Student: What chemical problem does this site on the Actinomadura globin domain-containing protein pose?

Tutor: Its mostly helical surface mixes nonpolar and charged side chains, and a binder must cover the former without stranding the latter away from water. Every structure and outcome here is computed, not measured.

Student: The target is: MMLVDPQKLKDNFALVAVNGVDVAEYFYADLFAREPQLRSLFPAGMSKQHEVLLGALSEIVSTVDDQDELVPFLRDLGRRHHDFGVLDEHYAPVGASLIATLAYFTGPGWTEDLERDWRAAYGLVAKVMSDAATELVS

The starting nanobody is: EVQLVESGGGLVQPGRSLTLSCAASGFHVRTAAIGWYRQAPGKQRELVAAIYRGGTGYADSVKGRFTISRDNAKNSIYLQMNSLRPEDTALYYCARKINVRGELVTVWGQGTQVTVSS

Predicted starting complex, target first:
Amino acid sequence: MMLVDPQKLKDNFALVAVNGVDVAEYFYADLFAREPQLRSLFPAGMSKQHEVLLGALSEIVSTVDDQDELVPFLRDLGRRHHDFGVLDEHYAPVGASLIATLAYFTGPGWTEDLERDWRAAYGLVAKVMSDAATELVS
Amino acid sequence: EVQLVESGGGLVQPGRSLTLSCAASGFHVRTAAIGWYRQAPGKQRELVAAIYRGGTGYADSVKGRFTISRDNAKNSIYLQMNSLRPEDTALYYCARKINVRGELVTVWGQGTQVTVSS
């Protein structure tokens, strides 16, 4: 998969990441507002999930321009999500929550171009993950 | 105790360069997400550069001119500022968030003044 401007995404995410676990807290609050049914898949305490999410996002963004490293990571992540009960229909609301979270922490610097680039990146990531999960069914 | 101490500010002419330092104690910079912020008179504090475990990033206003880096051995973060402009005049801070009794709190240094004027 190829992105037009991976450095733009890396720059934006680094600026968002200084907010630490607040990013993950916002993301899950937004996600559970969109999809209340997903809450039951997670434990009452969320601190580990917040750290795991930040770690996964950091890995994805840091390797977004290194397909040889990124694709195997995403395929494994997609299979593990399938094993935990994540369905194909969940990728859209997860993407919406992620975009909203990036926009919130970016603030006035958020632009239509940046949103478009993040949506394109998420689309590629979600496709690799869901394709790997579909292979398990066959 | 978590502390951040900035240094390296000064008065410089437009087009010149300056390196700011942020000495950290109470934590290891290797594993931390740390930002450089600036606040010009009458303006809100803005994040201009950040470093975390996955890389670095910059605000559009400084991209291509500023470089953030870390030195794990000296437990320090640096901001190399090239091609300085009068609008870069500001009080510069490094900062990170820490957890204090379940609440994220931003730890700021005292700041170091950068003035760009002919």
């Amino acid at each position: 998969m190829m992105l037009v401007d991976p450095q733009k995404l890396k720059d934006n995410f680094a600026l968002v990441a200084v907010n630490g676990v607040d990013v993950a807290e916002y993301f899950y609050a937004d996600l559970f507002a969109r999809e209340p049914q997903l809450r039951s898949l997670f434990p009452a305490g969320m601190s580990k999930q917040h750290e795991v999410l930040l770690g996964a996002l950091s890995e994805i963004v840091s390797t977004v321009d290194d397909q040889d490293e990124l694709v195997p990571f995403l395929r494994d992540l997609g299979r593990r999500h399938h094993d935990f009960g994540v369905l194909d229909e969940h990728y859209a609301p997860v993407g919406a929550s992620l975009i909203a979270t990036l926009a919130y922490f970016t603030g006035p610097g958020w632009t239509e171009d940046l949103e478009r680039d993040w949506r394109a990146a998420y689309g590629l990531v979600a496709k690799v993950m869901s394709d790997a999960a579909t292979e398990l069914v066959s | 105790e978590v502390q951040l101490v900035e240094s390296g500010g000064g008065l410089v002419q437009p087009g010149r360069s300056l390196t700011l330092s942020c000495a950290a104690s109470g934590f290891h910079v290797r594993t931390a997400a740390i930002g450089w912020y600036r606040q010009a008179p009458g303006k809100q504090r803005e994040l201009v550069a950040a470093i975390y475990r996955g890389g670095t990033g910059y605000a559009d206003s400084v991209k291509g001119r500023f470089t953030i880096s870390r030195d794990n051995a000296k437990n320090s973060i640096y901001l190399q500022m090239n091609s300085l402009r009068p609008e870069d005049t500001a009080l510069y801070y490094c900062a990170r968030k820490i957890n204090v009794r379940g609440e994220l709190v931003t730890v700021w240094g005292q700041g170091t003044q950068v003035t760009v004027s002919s």

Numbering is sequential along each chain. The first design has serine in place of Gly54 in CDR2 and valine in place of Lys97 in CDR3. Gly54 grazes target Ser62; Lys97 lies against target Asn19 and forms a salt bridge with Asp22. Might it bind more poorly?

Tutor: Yes, far poorer binding is expected, and no reliable complex emerges. Losing the salt bridge may matter, but the mutations are not separated.

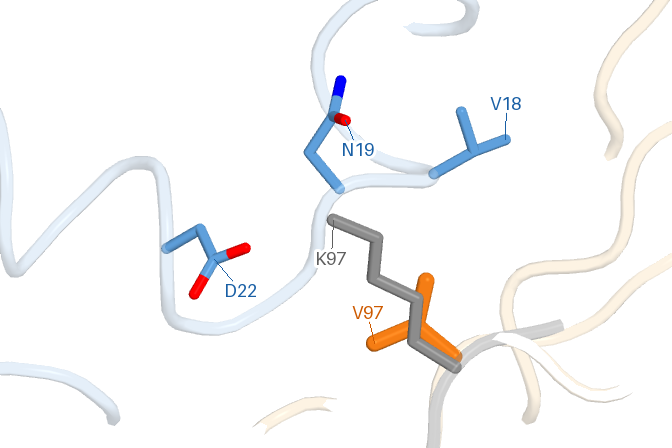
Valine (orange) in place of Lys97 (gray), overlaid on the earlier pose near target Asn19 and Asp22 (blue). Throughout, dashed lines are the polar contacts of just the one model drawn; the discussion ignores those that don't recur across predictions.

Student: Ala50 in CDR2 rests on target Ala14 and Leu15. Does aspartate in place of Ala50 make the binder stick better?

Tutor: No, predicted binding is far worse, with no dependable pose. That nonpolar patch probably cannot accommodate a buried charge.

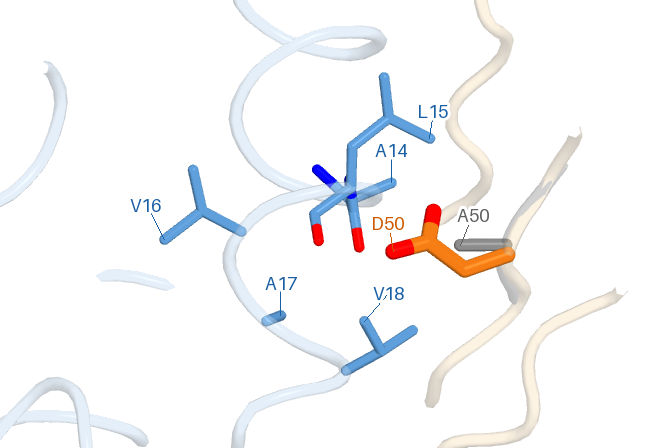
Aspartate in place of Ala50, overlaid near target Ala14 and Leu15.

Student: Gly35 in CDR1 brushes target Val18. Does isoleucine in place of Gly35, with histidine in place of the salt-bridging Lys97, make a better binder?

Tutor: No, a far worse one is predicted, its placement uncertain. Isoleucine may crowd Val18, and mostly neutral histidine may pair poorly with target Asp22.

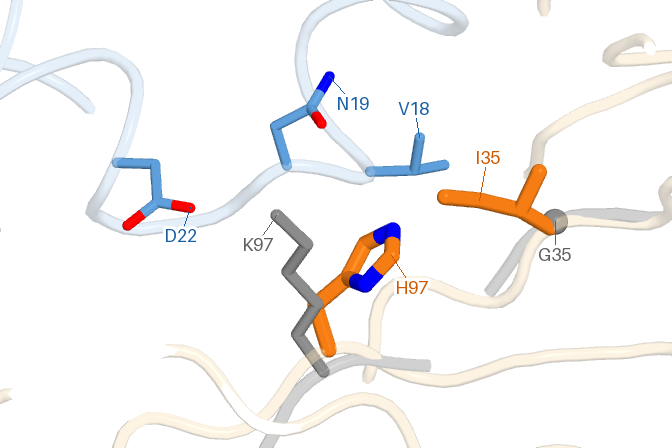
Isoleucine and histidine in place of Gly35 and Lys97, overlaid near target Val18 and Asp22.

Student: Thr56 in CDR2 lightly touches target Lys10, Asp11 and Ala14. Does tyrosine in place of Thr56 enhance binding?

Tutor: No, it reduces predicted binding. With no trustworthy pose, crowding by the ring is only a guess.

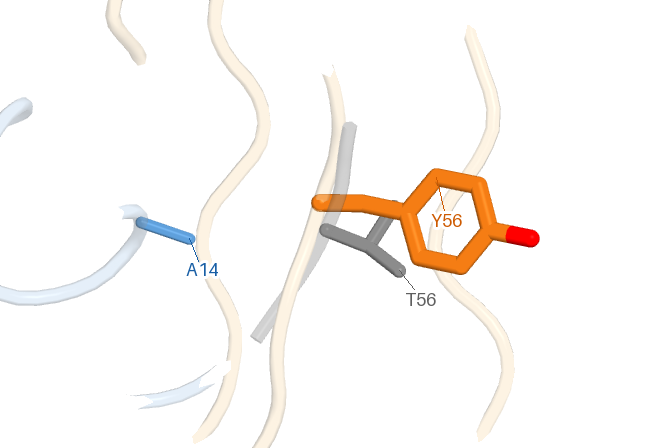
Tyrosine in place of Thr56, with target Ala14.

Student: How does leucine in place of Lys97, beside target Asn19 and Asp22, affect recognition on its own?

Tutor: Predicted recognition suffers greatly, and the complex is unresolved. Leucine offers the carboxylate neither charge nor a hydrogen bond, a likely cause.

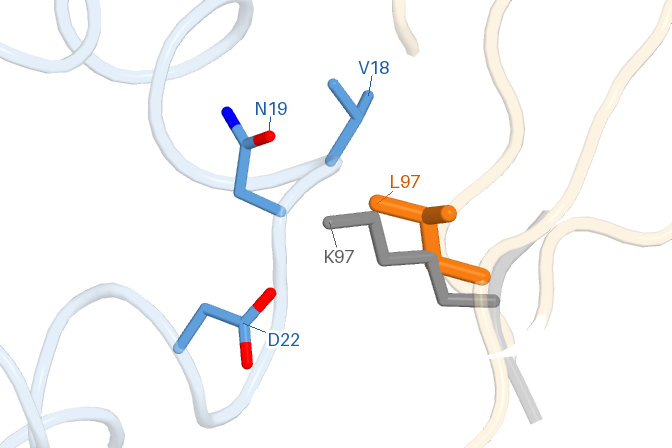
Leucine in place of Lys97, overlaid near target Asn19 and Asp22.

Student: Tyr52 in CDR2 lies across target Phe13, Ala14, Ala17 and Ser58. Might leucine in place of Tyr52 weaken binding?

Tutor: Yes, much weaker binding is expected, without a reliable pose. Leucine probably cannot cover what the broad ring does.

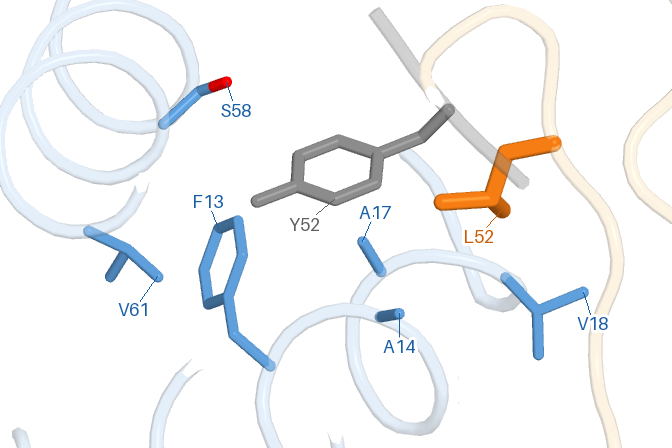
Leucine in place of Tyr52, with target Phe13, Ala17 and Ser58.

Student: Ile34 and Gly35 both skim target Val18. Do glycine in place of Ile34 and asparagine in place of Gly35 help the binder stick?

Tutor: No, computed binding is far worse, with no clear docking. Such slight contacts explain little; the nanobody's own fold may be disturbed.

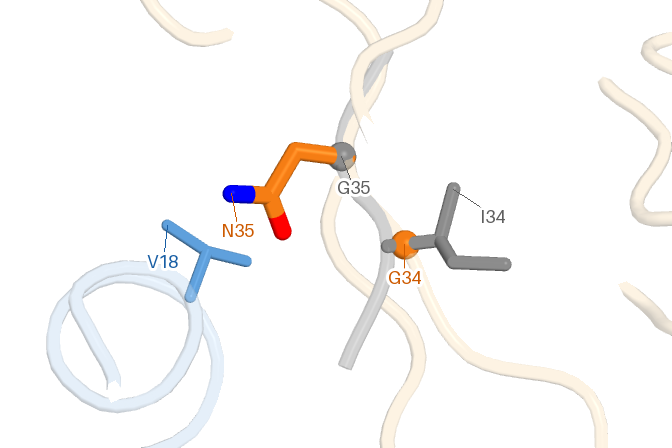
Glycine and asparagine in place of Ile34 and Gly35, overlaid near target Val18.

Student: Does glutamate in place of Lys97, the partner of target Asp22, make a better binder?

Tutor: No, a far worse one is predicted, with no credible pose. Repulsion between acids presumably replaces the attraction.

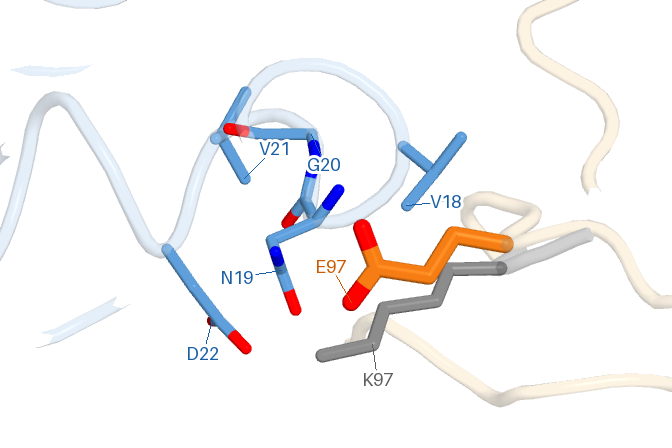
Glutamate in place of Lys97, overlaid near target Asn19 and Asp22.

Student: Take arginine in place of Tyr52, whose ring meets target Phe13, and alanine in place of Gly54, near target Ser62. Do they enhance binding?

Tutor: No, they sharply reduce predicted binding and leave the pose uncertain. Losing the ring again could explain it, though alanine may contribute. The start remains the best design so far.

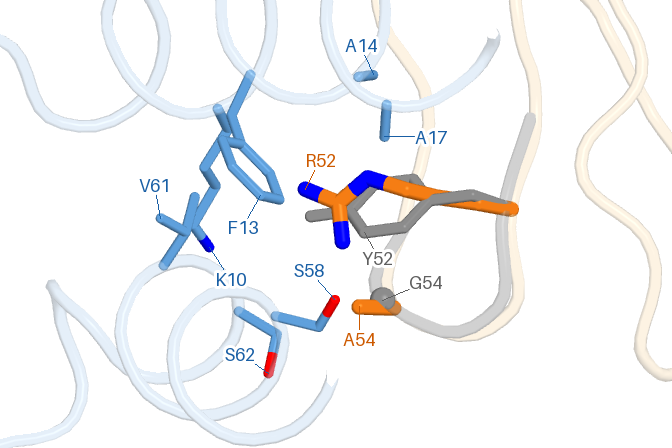
Arginine and alanine in place of Tyr52 and Gly54, overlaid near target Phe13 and Ser62.

Student: Leu104 in CDR3 touches target Val21 and Asp22, the acid that Lys97 pairs with. How do tyrosine in place of Lys97 and arginine in place of Leu104 affect recognition?

Tutor: Predicted recognition improves, and both carry forward. Tyr97 lies against target Asn19 and hydrogen-bonds to Asp22, while Arg104 supplies the salt bridge. Framework Leu47 also gains contact with target Val18. Giving the acid two polar partners plausibly helps, but neither mutation earns the credit alone.

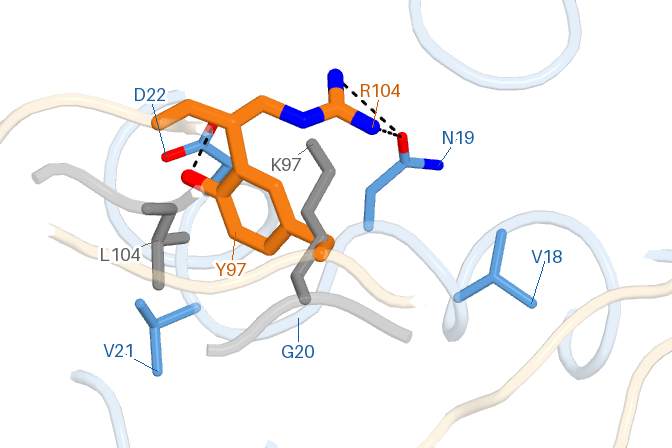
Tyrosine and arginine in place of Lys97 and Leu104, with target Asn19 and Asp22.

Student: On that design, might lysine in place of Thr56, which only grazes target Lys10, Asp11 and Ala14, weaken binding?

Tutor: No, it is expected to bind far better, becoming the best design so far. Lys56 makes a backbone hydrogen bond to target Asp11. Binder Ala33 now meets target Ala17, and binder Tyr52 and Arg53 hydrogen-bond to target Ser58 and Ser62 respectively, although framework Lys63 loses its salt bridge with Asp11. The gain may reflect the interface settling differently, since Lys56 itself shows no salt bridge.

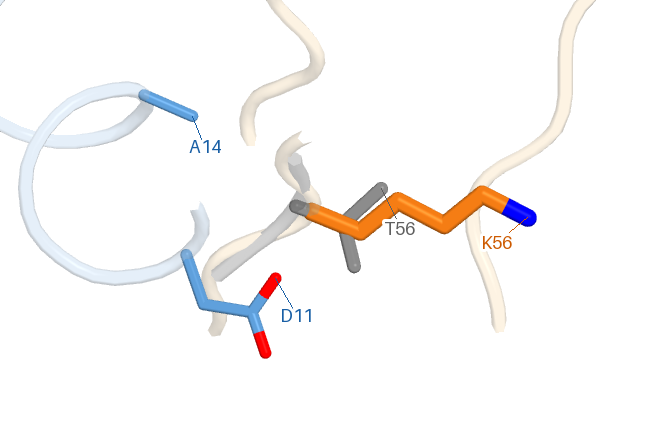
Lysine in place of Thr56, with the old binder overlaid on the new pose near target Asp11 and Ala14.

Student: Tyr97 now rests on target Gly20 and Val21. Does tryptophan in place of Tyr97 make the binder stick better?

Tutor: No, predicted binding stays roughly where it is, so tyrosine stays. Tryptophan hydrogen-bonds to the target's Ala17 backbone and touches its Val18, Gly20, Val21 and Leu54. The larger ring seems to fit, but extra contacts need not bring an advantage.

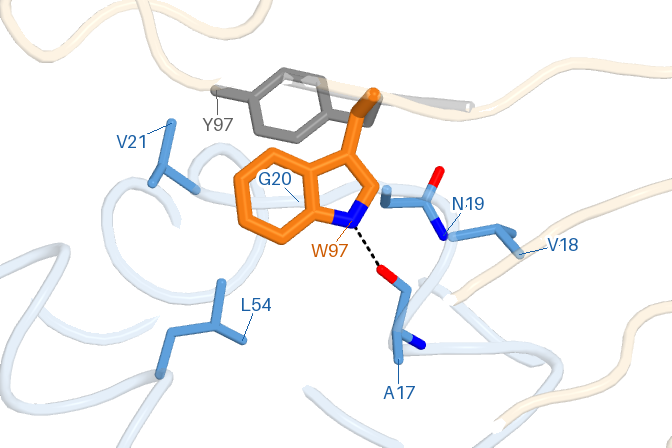
Tryptophan in place of Tyr97, with target Ala17, Val21 and Leu54.

Student: Ile34 brushes target Val18, and Tyr58 in CDR2 brushes target Leu15. Do valine in place of Ile34 and isoleucine in place of Tyr58 make a better binder?

Tutor: No, a far worse one is predicted. Val34 still skims Val18, and Ile58 makes a backbone hydrogen bond to target Asp11. However, binder Ala33 loses its packing against target Ala17 and Val18, and binder Tyr52 its hydrogen bond to target Ser58. Either replaced residue may help position those neighbours.

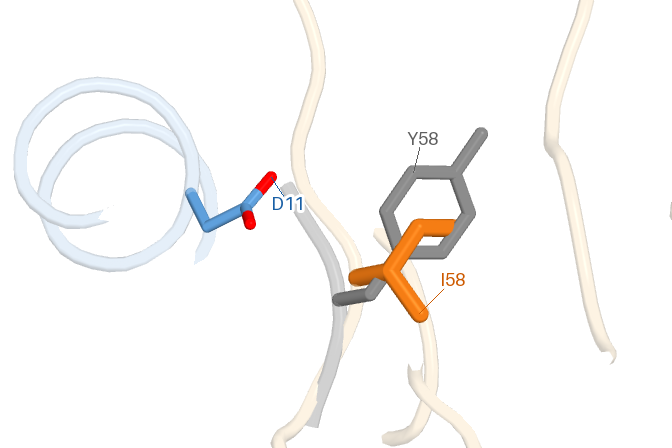
Isoleucine in place of Tyr58, with target Asp11.

Student: Ala33 in CDR1 sits on target Ala17 and Val18, and Tyr97 on target Gly20 and Val21. Do glycine in place of Ala33 and lysine in place of Tyr97 enhance binding?

Tutor: No, they greatly reduce modelled binding. Lys97 regains target Asn19 and the Asp22 salt bridge, but Gly33 scarcely reaches Val18. The bridge apparently cannot make up for losing the methyl group, the ring, or both.

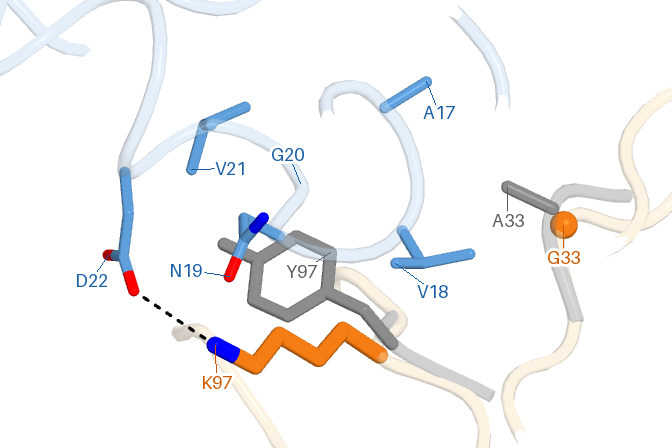
Glycine and lysine in place of Ala33 and Tyr97, with target Ala17, Val18 and Asp22.

Student: How does methionine in place of Ala50, against target Ala14 and Leu15, affect recognition?

Tutor: Predicted recognition suffers badly, with no dependable pose. Since nonpolar methionine and charged aspartate both fare poorly, space here is probably tight.

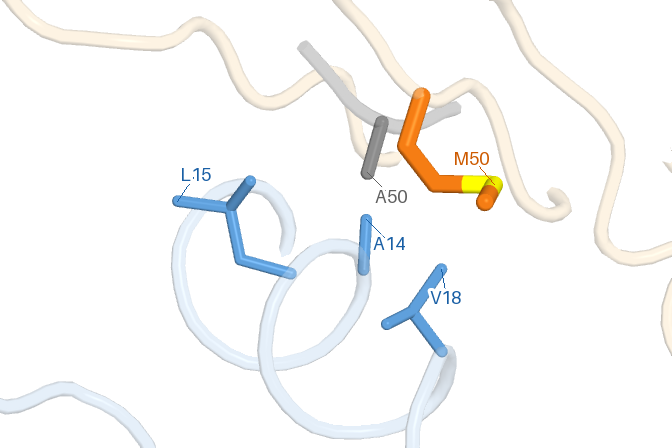
Methionine in place of Ala50, with target Ala14, Leu15 and Val18.

Student: Gly55 in CDR2 grazes target Gln7, Lys10, Asp11 and Ala14, while Asn99 in CDR3 hydrogen-bonds to target Glu51. Might valine in place of Gly55 and arginine in place of Asn99 weaken binding?

Tutor: No, better binding is expected, and both are kept. Val55 nestles against target Lys10, Phe13, Ser58, Val61 and Ser62. Arg99 lies on target Val21 and forms salt bridges with Asp22 and Glu25. Binder Tyr52 gains target Leu54 but loses Ala14 and its hydrogen bond to Ser58. Filling space between helices and pairing with the acids could each help, though their shares are unknown.

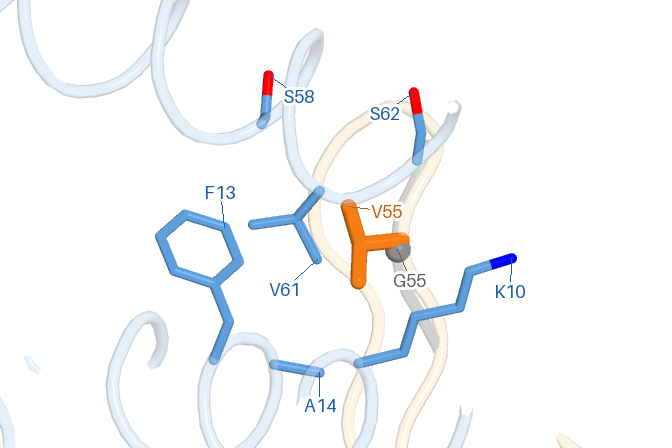
Valine in place of Gly55, with the old binder overlaid near target Lys10, Phe13 and Val61.

Student: Which design ranks highest overall?

Tutor: The one with Val55, Lys56, Tyr97, Arg99 and Arg104, predicted to bind far better than the start: EVQLVESGGGLVQPGRSLTLSCAASGFHVRTAAIGWYRQAPGKQRELVAAIYRGVKGYADSVKGRFTISRDNAKNSIYLQMNSLRPEDTALYYCARYIRVRGERVTVWGQGTQVTVSS

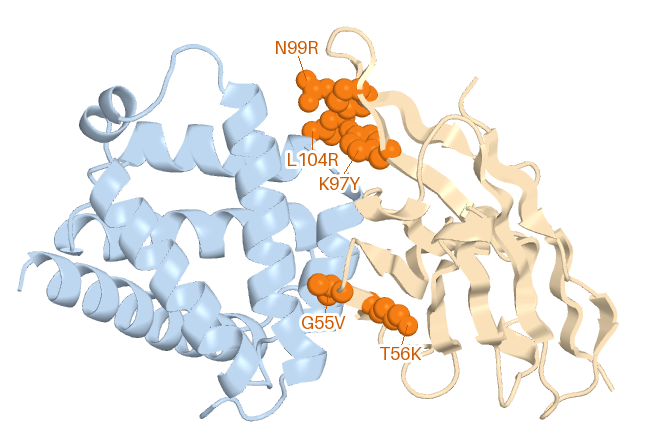
The final complex, with the target pale blue, the binder pale orange and side chains differing from the start as orange spheres.

Student: What does this target want from a binder?

Tutor: The predictions favor a close nonpolar fit to the helices, with small alanines at binder positions 33 and 50, tyrosine at 52 and valine at 55. They favor arginines at 99 and 104 facing the acidic patch of target Asp22 and Glu25 and, alongside Arg104, a hydrogen-bonding aromatic at 97. Support for 33, 55, 99 and 104 comes only from paired mutations. Lysine at 56 helps on its own, although in the final model it is binder Tyr58 and Lys63 that hold target Asp11. The predictions argue against bulk or charge at 50, removing the ring at 52, tyrosine at 56, and leaving target Asp22 without a positive partner nearby.